# Designing a minibinder for a Rhodococcus IrrE N-terminal-like domain

The target is an IrrE N-terminal-like domain-containing protein from Rhodococcus.

Target sequence: MQPYDPWREIADDPTVQVVTRHALAAGLDGALVGRRIWLHRWLGQAGRRATLAHELVHLERGRPVGDARGRRREERVVEQIAARRLVSLDALVDAVRWCGTESLAELAEHLWVDVTAVRARLTALTELERRVVEAAIEANAENESDAP

Starting binder: REITATARTPEGTEYSAVLSEDEDGEMLLFIFDEDGEVVSIIEVPALEGPIMEFEAESSETGRIVTYTVEFDPETMQ

Backbone model:
Amino acid sequence: MQPYDPWREIADDPTVQVVTRHALAAGLDGALVGRRIWLHRWLGQAGRRATLAHELVHLERGRPVGDARGRRREERVVEQIAARRLVSLDALVDAVRWCGTESLAELAEHLWVDVTAVRARLTALTELERRVVEAAIEANAENESDAP
Amino acid sequence: REITATARTPEGTEYSAVLSEDEDGEMLLFIFDEDGEVVSIIEVPALEGPIMEFEAESSETGRIVTYTVEFDPETMQ
């Protein structure tokens, strides 16, 4: 199975523009206005992949209505959806078996995403997914303790 | 460099704004809502005074909005 590639997703939609040549205001990795996505000029490949995925989820879901609490909840939902696209259960299990869970940065590097995506993926596991990930954690610990 | 500003619509709605100039001298004006989300991004070819008008698409409505933007003189230096 091919990893999720948000660039391929937009290649099939000519109504979406992505602009990557500008430095954005401080603190912004990306933004969405209308159907135009802005990615900060100096993002690395993993950052571009993760940020583009995030903005595409916003584009699909539309602008949230409601108060600040509702908008923060929507942002968490968007992060979770993007993270599930970026990080399959199989990829997560593989990364955990290799790296364990002590360093989110190592997991992010292995998974070609940012730490935000890894955290969002791990905090939103289904019950079935959690069991599978826990087994991977145990497998990593046994490999570390059984090494000759 | 960044210049802070306030943007206002004819209806009286106010937004925080930031004019950001990159190393190549290109300027973008970012309009933010009260939660810090971007509402509009505007290419600004030249800063012509402390108060300027712009038209741009708003992500809040999907329509073109007129902003009167007042730049903070403390940050224009």

All structures and binding effects here are model predictions, so experiments might show something different.

1. D24→N, V39→L and S40→Y together probably impair binding. In a binder loop, D24 forms a salt bridge with target R41, which neutral asparagine cannot keep. Positions 39 and 40, on strand 4, only graze target V33 before and after, so the larger side chains add little. The starting design remains the current lead.

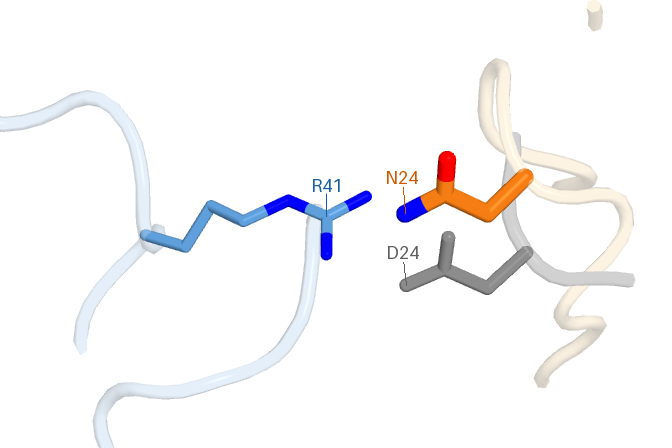
D24→N beside target R41, with the old side chain in gray, the new one in orange and target residues in blue. Throughout, dashed lines are the polar contacts of just the one model drawn; the text follows the consensus of the predictions, so the two can differ.

2. The variant with L28→Q, E34→K and D35→E is predicted to lose affinity. On strand 3, L28 rests against target H22 and W38; glutamine hydrogen-bonds to H22 but leaves W38, perhaps a poor trade. In a loop, E35 loses the salt bridge D35 made with target R71, though binder D33 picks one up. Position 34 makes no lasting contact either way.

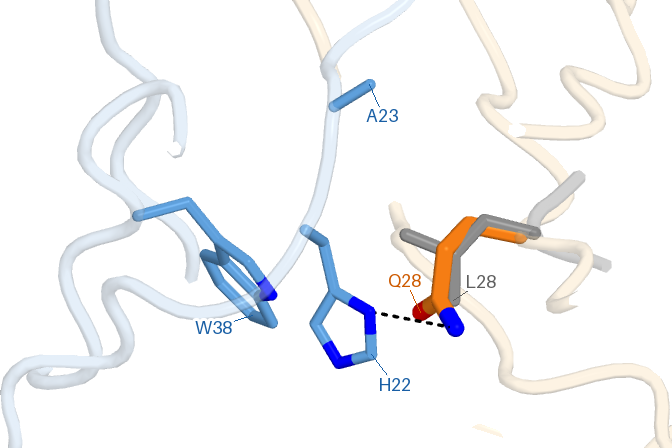
L28→Q with target H22, A23 and W38.

3. V18→F, D24→G and F32→Y strongly disfavor binding in the model. F18, on strand 2, settles against target L24 and A25, and Y32, on strand 3, adds a hydrogen bond to the A25 backbone. But glycine gives up the salt bridge to target R41, and binder E26 loses its hydrogen bond to target H22. These losses may outweigh the gains.

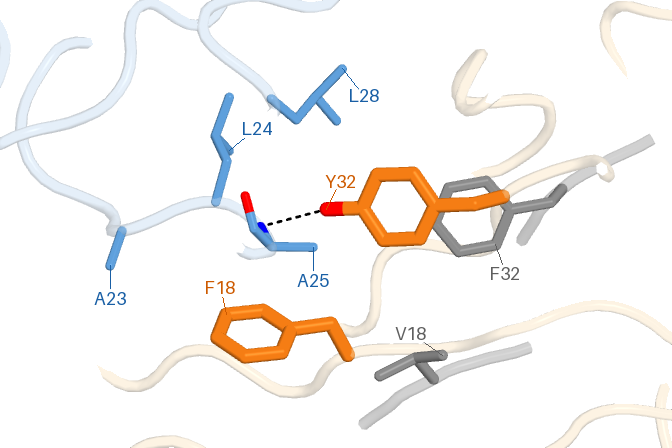
F32→Y and V18→F with target A23, L24, A25 and L28.

4. V18→R, E26→L and E37→A leave the design a stronger predicted binder. On strand 3, L26 lies against target R21, replacing a salt bridge to it and a hydrogen bond to H22. Binder E43 now pairs with R21, and S20 hydrogen-bonds to the target A23 backbone. A37, on strand 4, removes a negative charge near target E75, plausibly easing repulsion, while R18 only skims the target. No change can be credited alone, and all three enter the current lead.

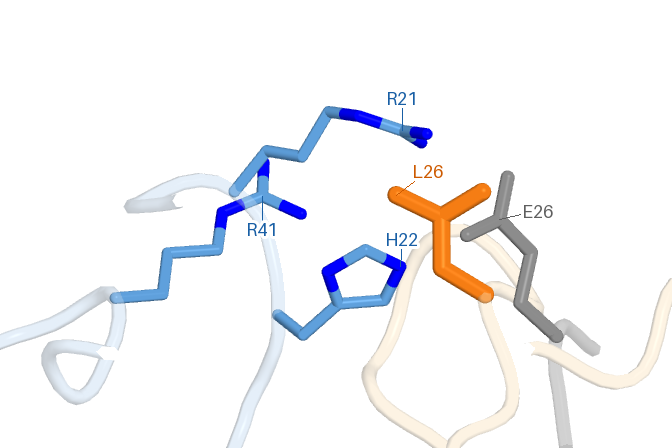
E26→L with target R21, H22 and R41.

5. S20→I, S40→D and T61→M probably weaken binding. On strand 2, isoleucine covers target A23, L24 and A25 but lacks the hydroxyl for serine's hydrogen bond to the A23 backbone. Binder E2 also loses its hold on target A25 and A26. Positions 40 and 61 have little contact with either side chain.

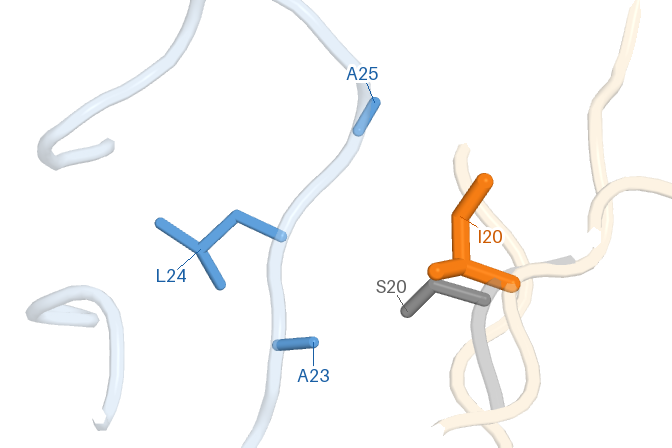
S20→I with target A23, L24 and A25.

6. The S20→R, F30→W variant suffers a large drop in predicted affinity. Arginine loses the hydrogen bond to target A23. On strand 3, F30 fits against target L24, A25 and L28, whereas tryptophan misses A25. Binder E2 again lets go, suggesting that this stretch of target loop accommodates extra bulk here poorly.

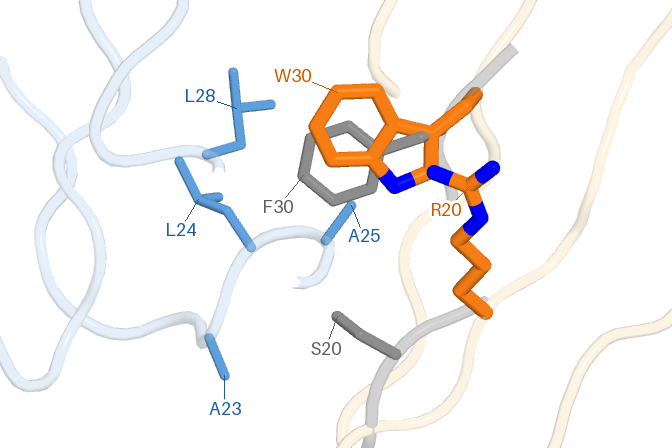
F30→W and S20→R with target A23, L24, A25 and L28.

7. S59→P and E60→D, in a binder loop, are predicted to strongly disfavor binding. P59 gains a backbone hydrogen bond to target R63, while D60 drifts out of contact. Farther away, binder S20, D22 and L28 lose their links to target A23, R41 and W38, respectively. Although other contacts form, a stiffer loop may be shifting the binder's whole seating.

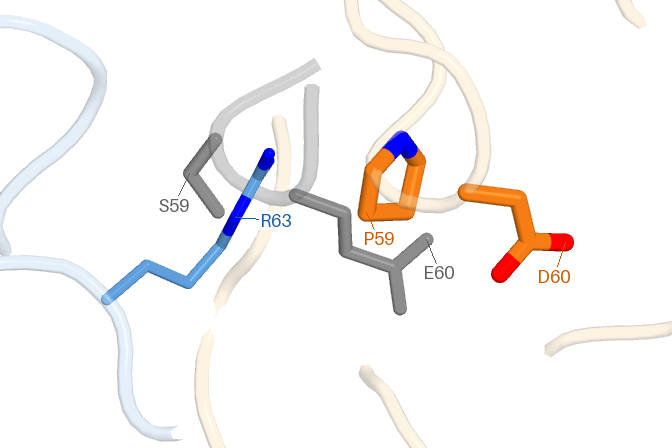
S59→P and E60→D near target R63, with the old binder laid onto the new pose.

8. D24→I, L26→A and S59→D make for a much weaker binder in the model. D59 looks attractive, with a salt bridge to target R63 and a hydrogen bond to the G34 backbone. However, I24 touches target R41 without pairing with its charge, and little A26 no longer reaches target R21. Those losses could mask any benefit from D59.

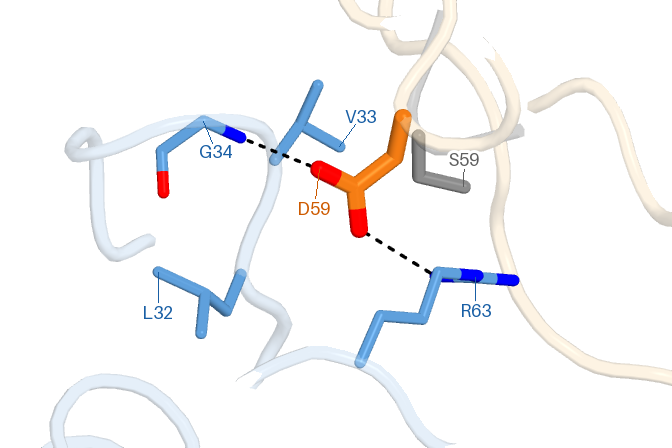
S59→D with target L32, V33, G34 and R63.

9. L28→V and E57→D probably impair binding. Both shorten a side chain while preserving its character. V28 keeps target H22 but falls short of W38, and D57, on strand 5, only brushes target V33, where glutamate fitted closely. Reach appears to matter in at least one place.

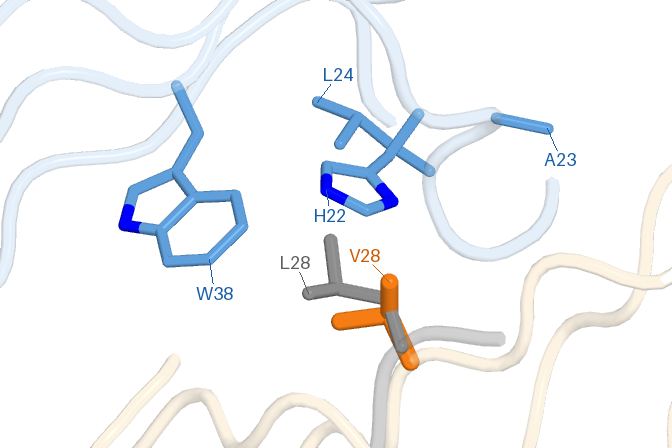
L28→V with target H22, A23, L24 and W38.

10. The variant carrying F32→S, V38→I and E60→Y loses much of its predicted affinity. The F32 ring lies against target A26 and L28, and serine leaves this nonpolar patch, a likely cost. I38, on strand 4, and Y60 stay at the fringe of the interface, while the binder's S20 loses its hydrogen bond to target A23.

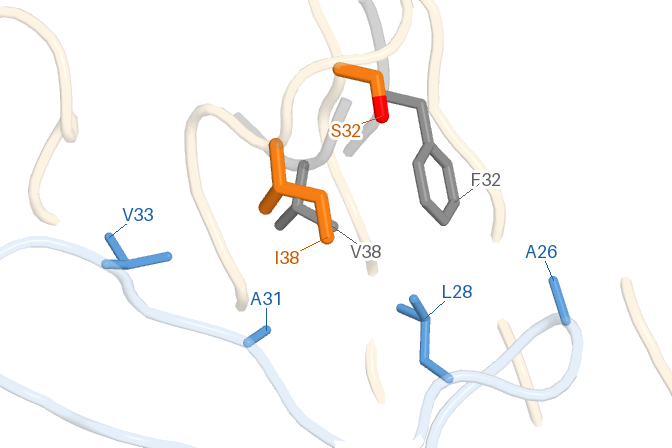
V38→I and F32→S with target A26, L28, A31 and V33.

11. E57→I and E60→D sharply disfavor binding in the prediction. Isoleucine still meets target V33, and position 60 remains loosely beside target R63. Binder S20 slips off target A25, but the contacts do not explain so large a drop.

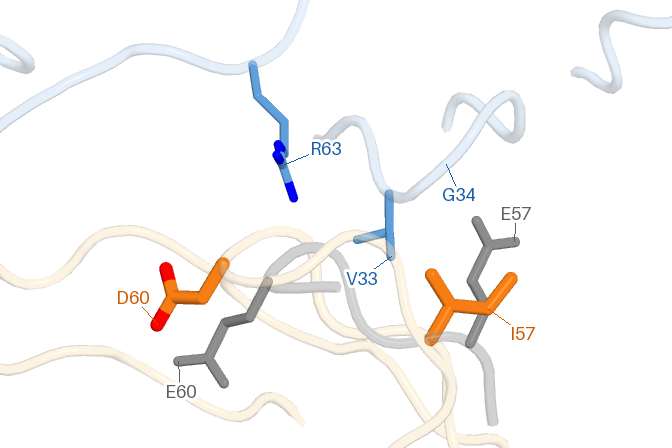
E57→I and E60→D with target V33, G34 and R63.

12. M27→K and P45→E leave the design a stronger binder, as modelled. Position 27, on strand 3, only grazes target H22 before and after, and loop position 45 has no lasting contact. The interface offers no explanation, though an effect on the binder's own fold is possible. Both changes join the current lead.

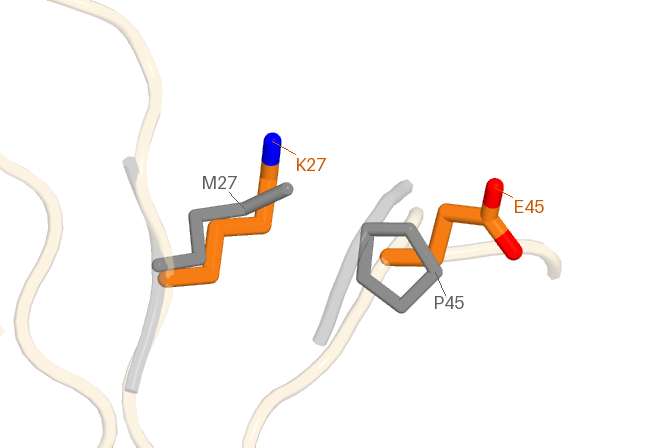
M27→K and P45→E, with no target residue close enough to draw.

13. L26→E, K27→M and E60→D probably reduce binding. The first two restore starting residues, yet E26 does not recover its salt bridge and loses leucine's contact with target R21. M27 is out of contact, and D60 keeps the backbone hydrogen bond to target R63 that E60 makes in the current lead. Binder E57 also leaves target V33, so the cause is unsettled.

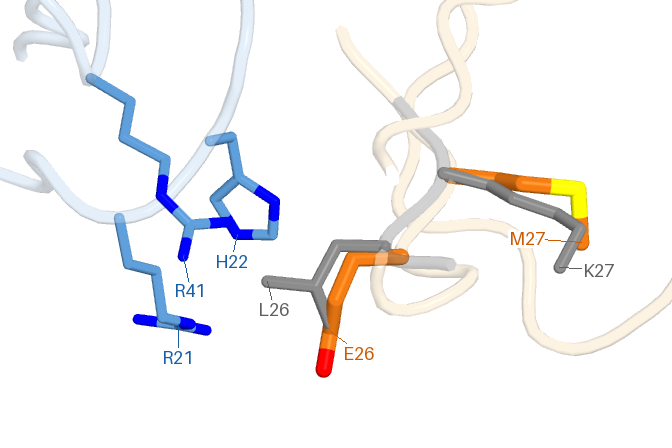
L26→E and K27→M with target R21, H22 and R41.

14. The E23→D, E60→A variant is expected to roughly keep its affinity. Loop position 23 loses a faint contact with target W42, and A60 loses the backbone hydrogen bond to target R63. Binder D22 may compensate by hydrogen-bonding to W42 and touching target A23. Neither glutamate seems essential, but the current lead stays as it is.

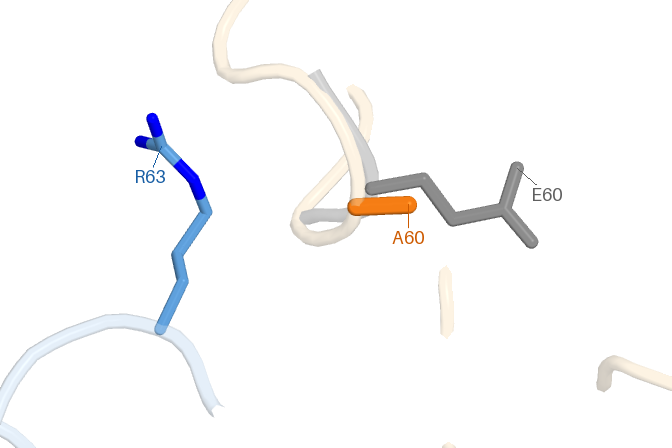
E60→A beside target R63.

15. L28→S and E43→D strongly disfavor binding in the model. On strand 4, E43 bridges to target R21 and R36 and lies against H22 and W38; the shorter aspartate loses nearly all of this. S28 hydrogen-bonds to H22 but abandons W38. Uncovering the tryptophan while breaking the salt bridges plausibly explains the large loss.

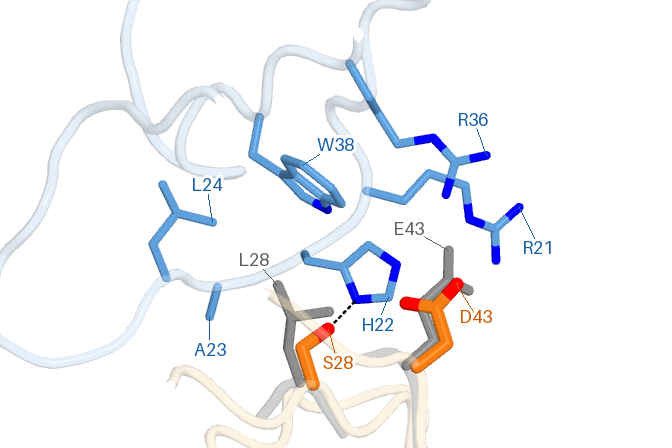
E43→D and L28→S with target R21, H22, A23, L24, R36 and W38.

16. L26→P and E57→P leave a weaker predicted binder. P26 loses contact with target R21, P57 pulls back from target V33, and binder D24 loses its salt bridge to target R41. Proline also lacks the backbone NH used in strand pairing, so either change could distort the sheet.

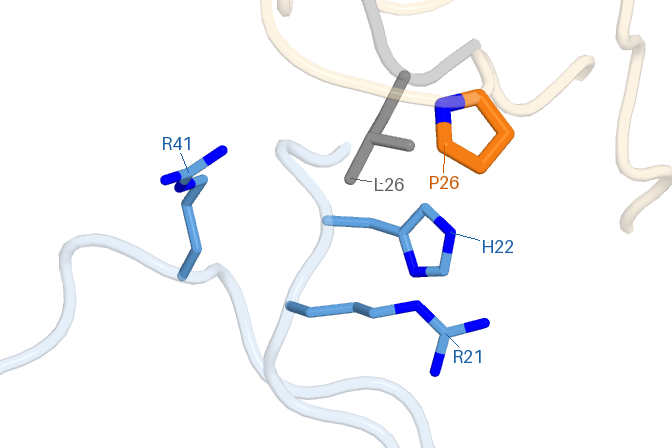
L26→P with target R21, H22 and R41.

The best design overall is variant 12, which carries V18→R, E26→L, M27→K, E37→A and P45→E. It is predicted to bind better than the start, with a confidently modelled interface.

Final binder: REITATARTPEGTEYSARLSEDEDGLKLLFIFDEDGAVVSIIEVEALEGPIMEFEAESSETGRIVTYTVEFDPETMQ

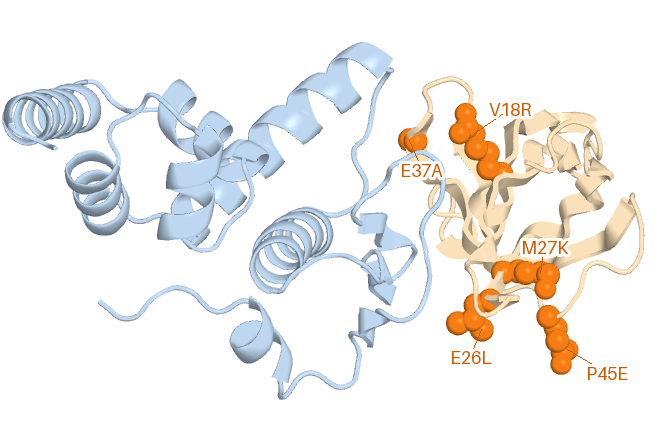
The final complex, with the target in pale blue, the binder in pale orange and side chains that differ from the start as orange spheres.

So what does this target want? Every variant combines changes, so single-position lessons are inferences. The predictions favor a nonpolar sheet face: binder F30 and F32 over target L24, A25, A26 and L28, binder L28 and I41 against target W38, and binder L26 along target R21. Every replacement of binder L28 loses W38 and belongs to a variant predicted to be weaker.

Around that face, they favor acidic side chains that reach the target's arginines: E43 for R21 and R36, D22 and D24 for R41, and D35 for R71. Binder S20 and E2 hydrogen-bond to the target backbone at A23 and A26, E57 rests on target V33, and the backbone at binder positions 59 and 60 meets target R63.

The predictions argue against shortening binder positions 26, 28, 32, 43 or 57, enlarging 20 or 30, removing the charge at 24, or putting proline at 26, 57 or 59. An acid at 37, near target E75, may also be best avoided. Above all, they favor preserving this network, since variants that add contacts while breaking existing ones often fare worse.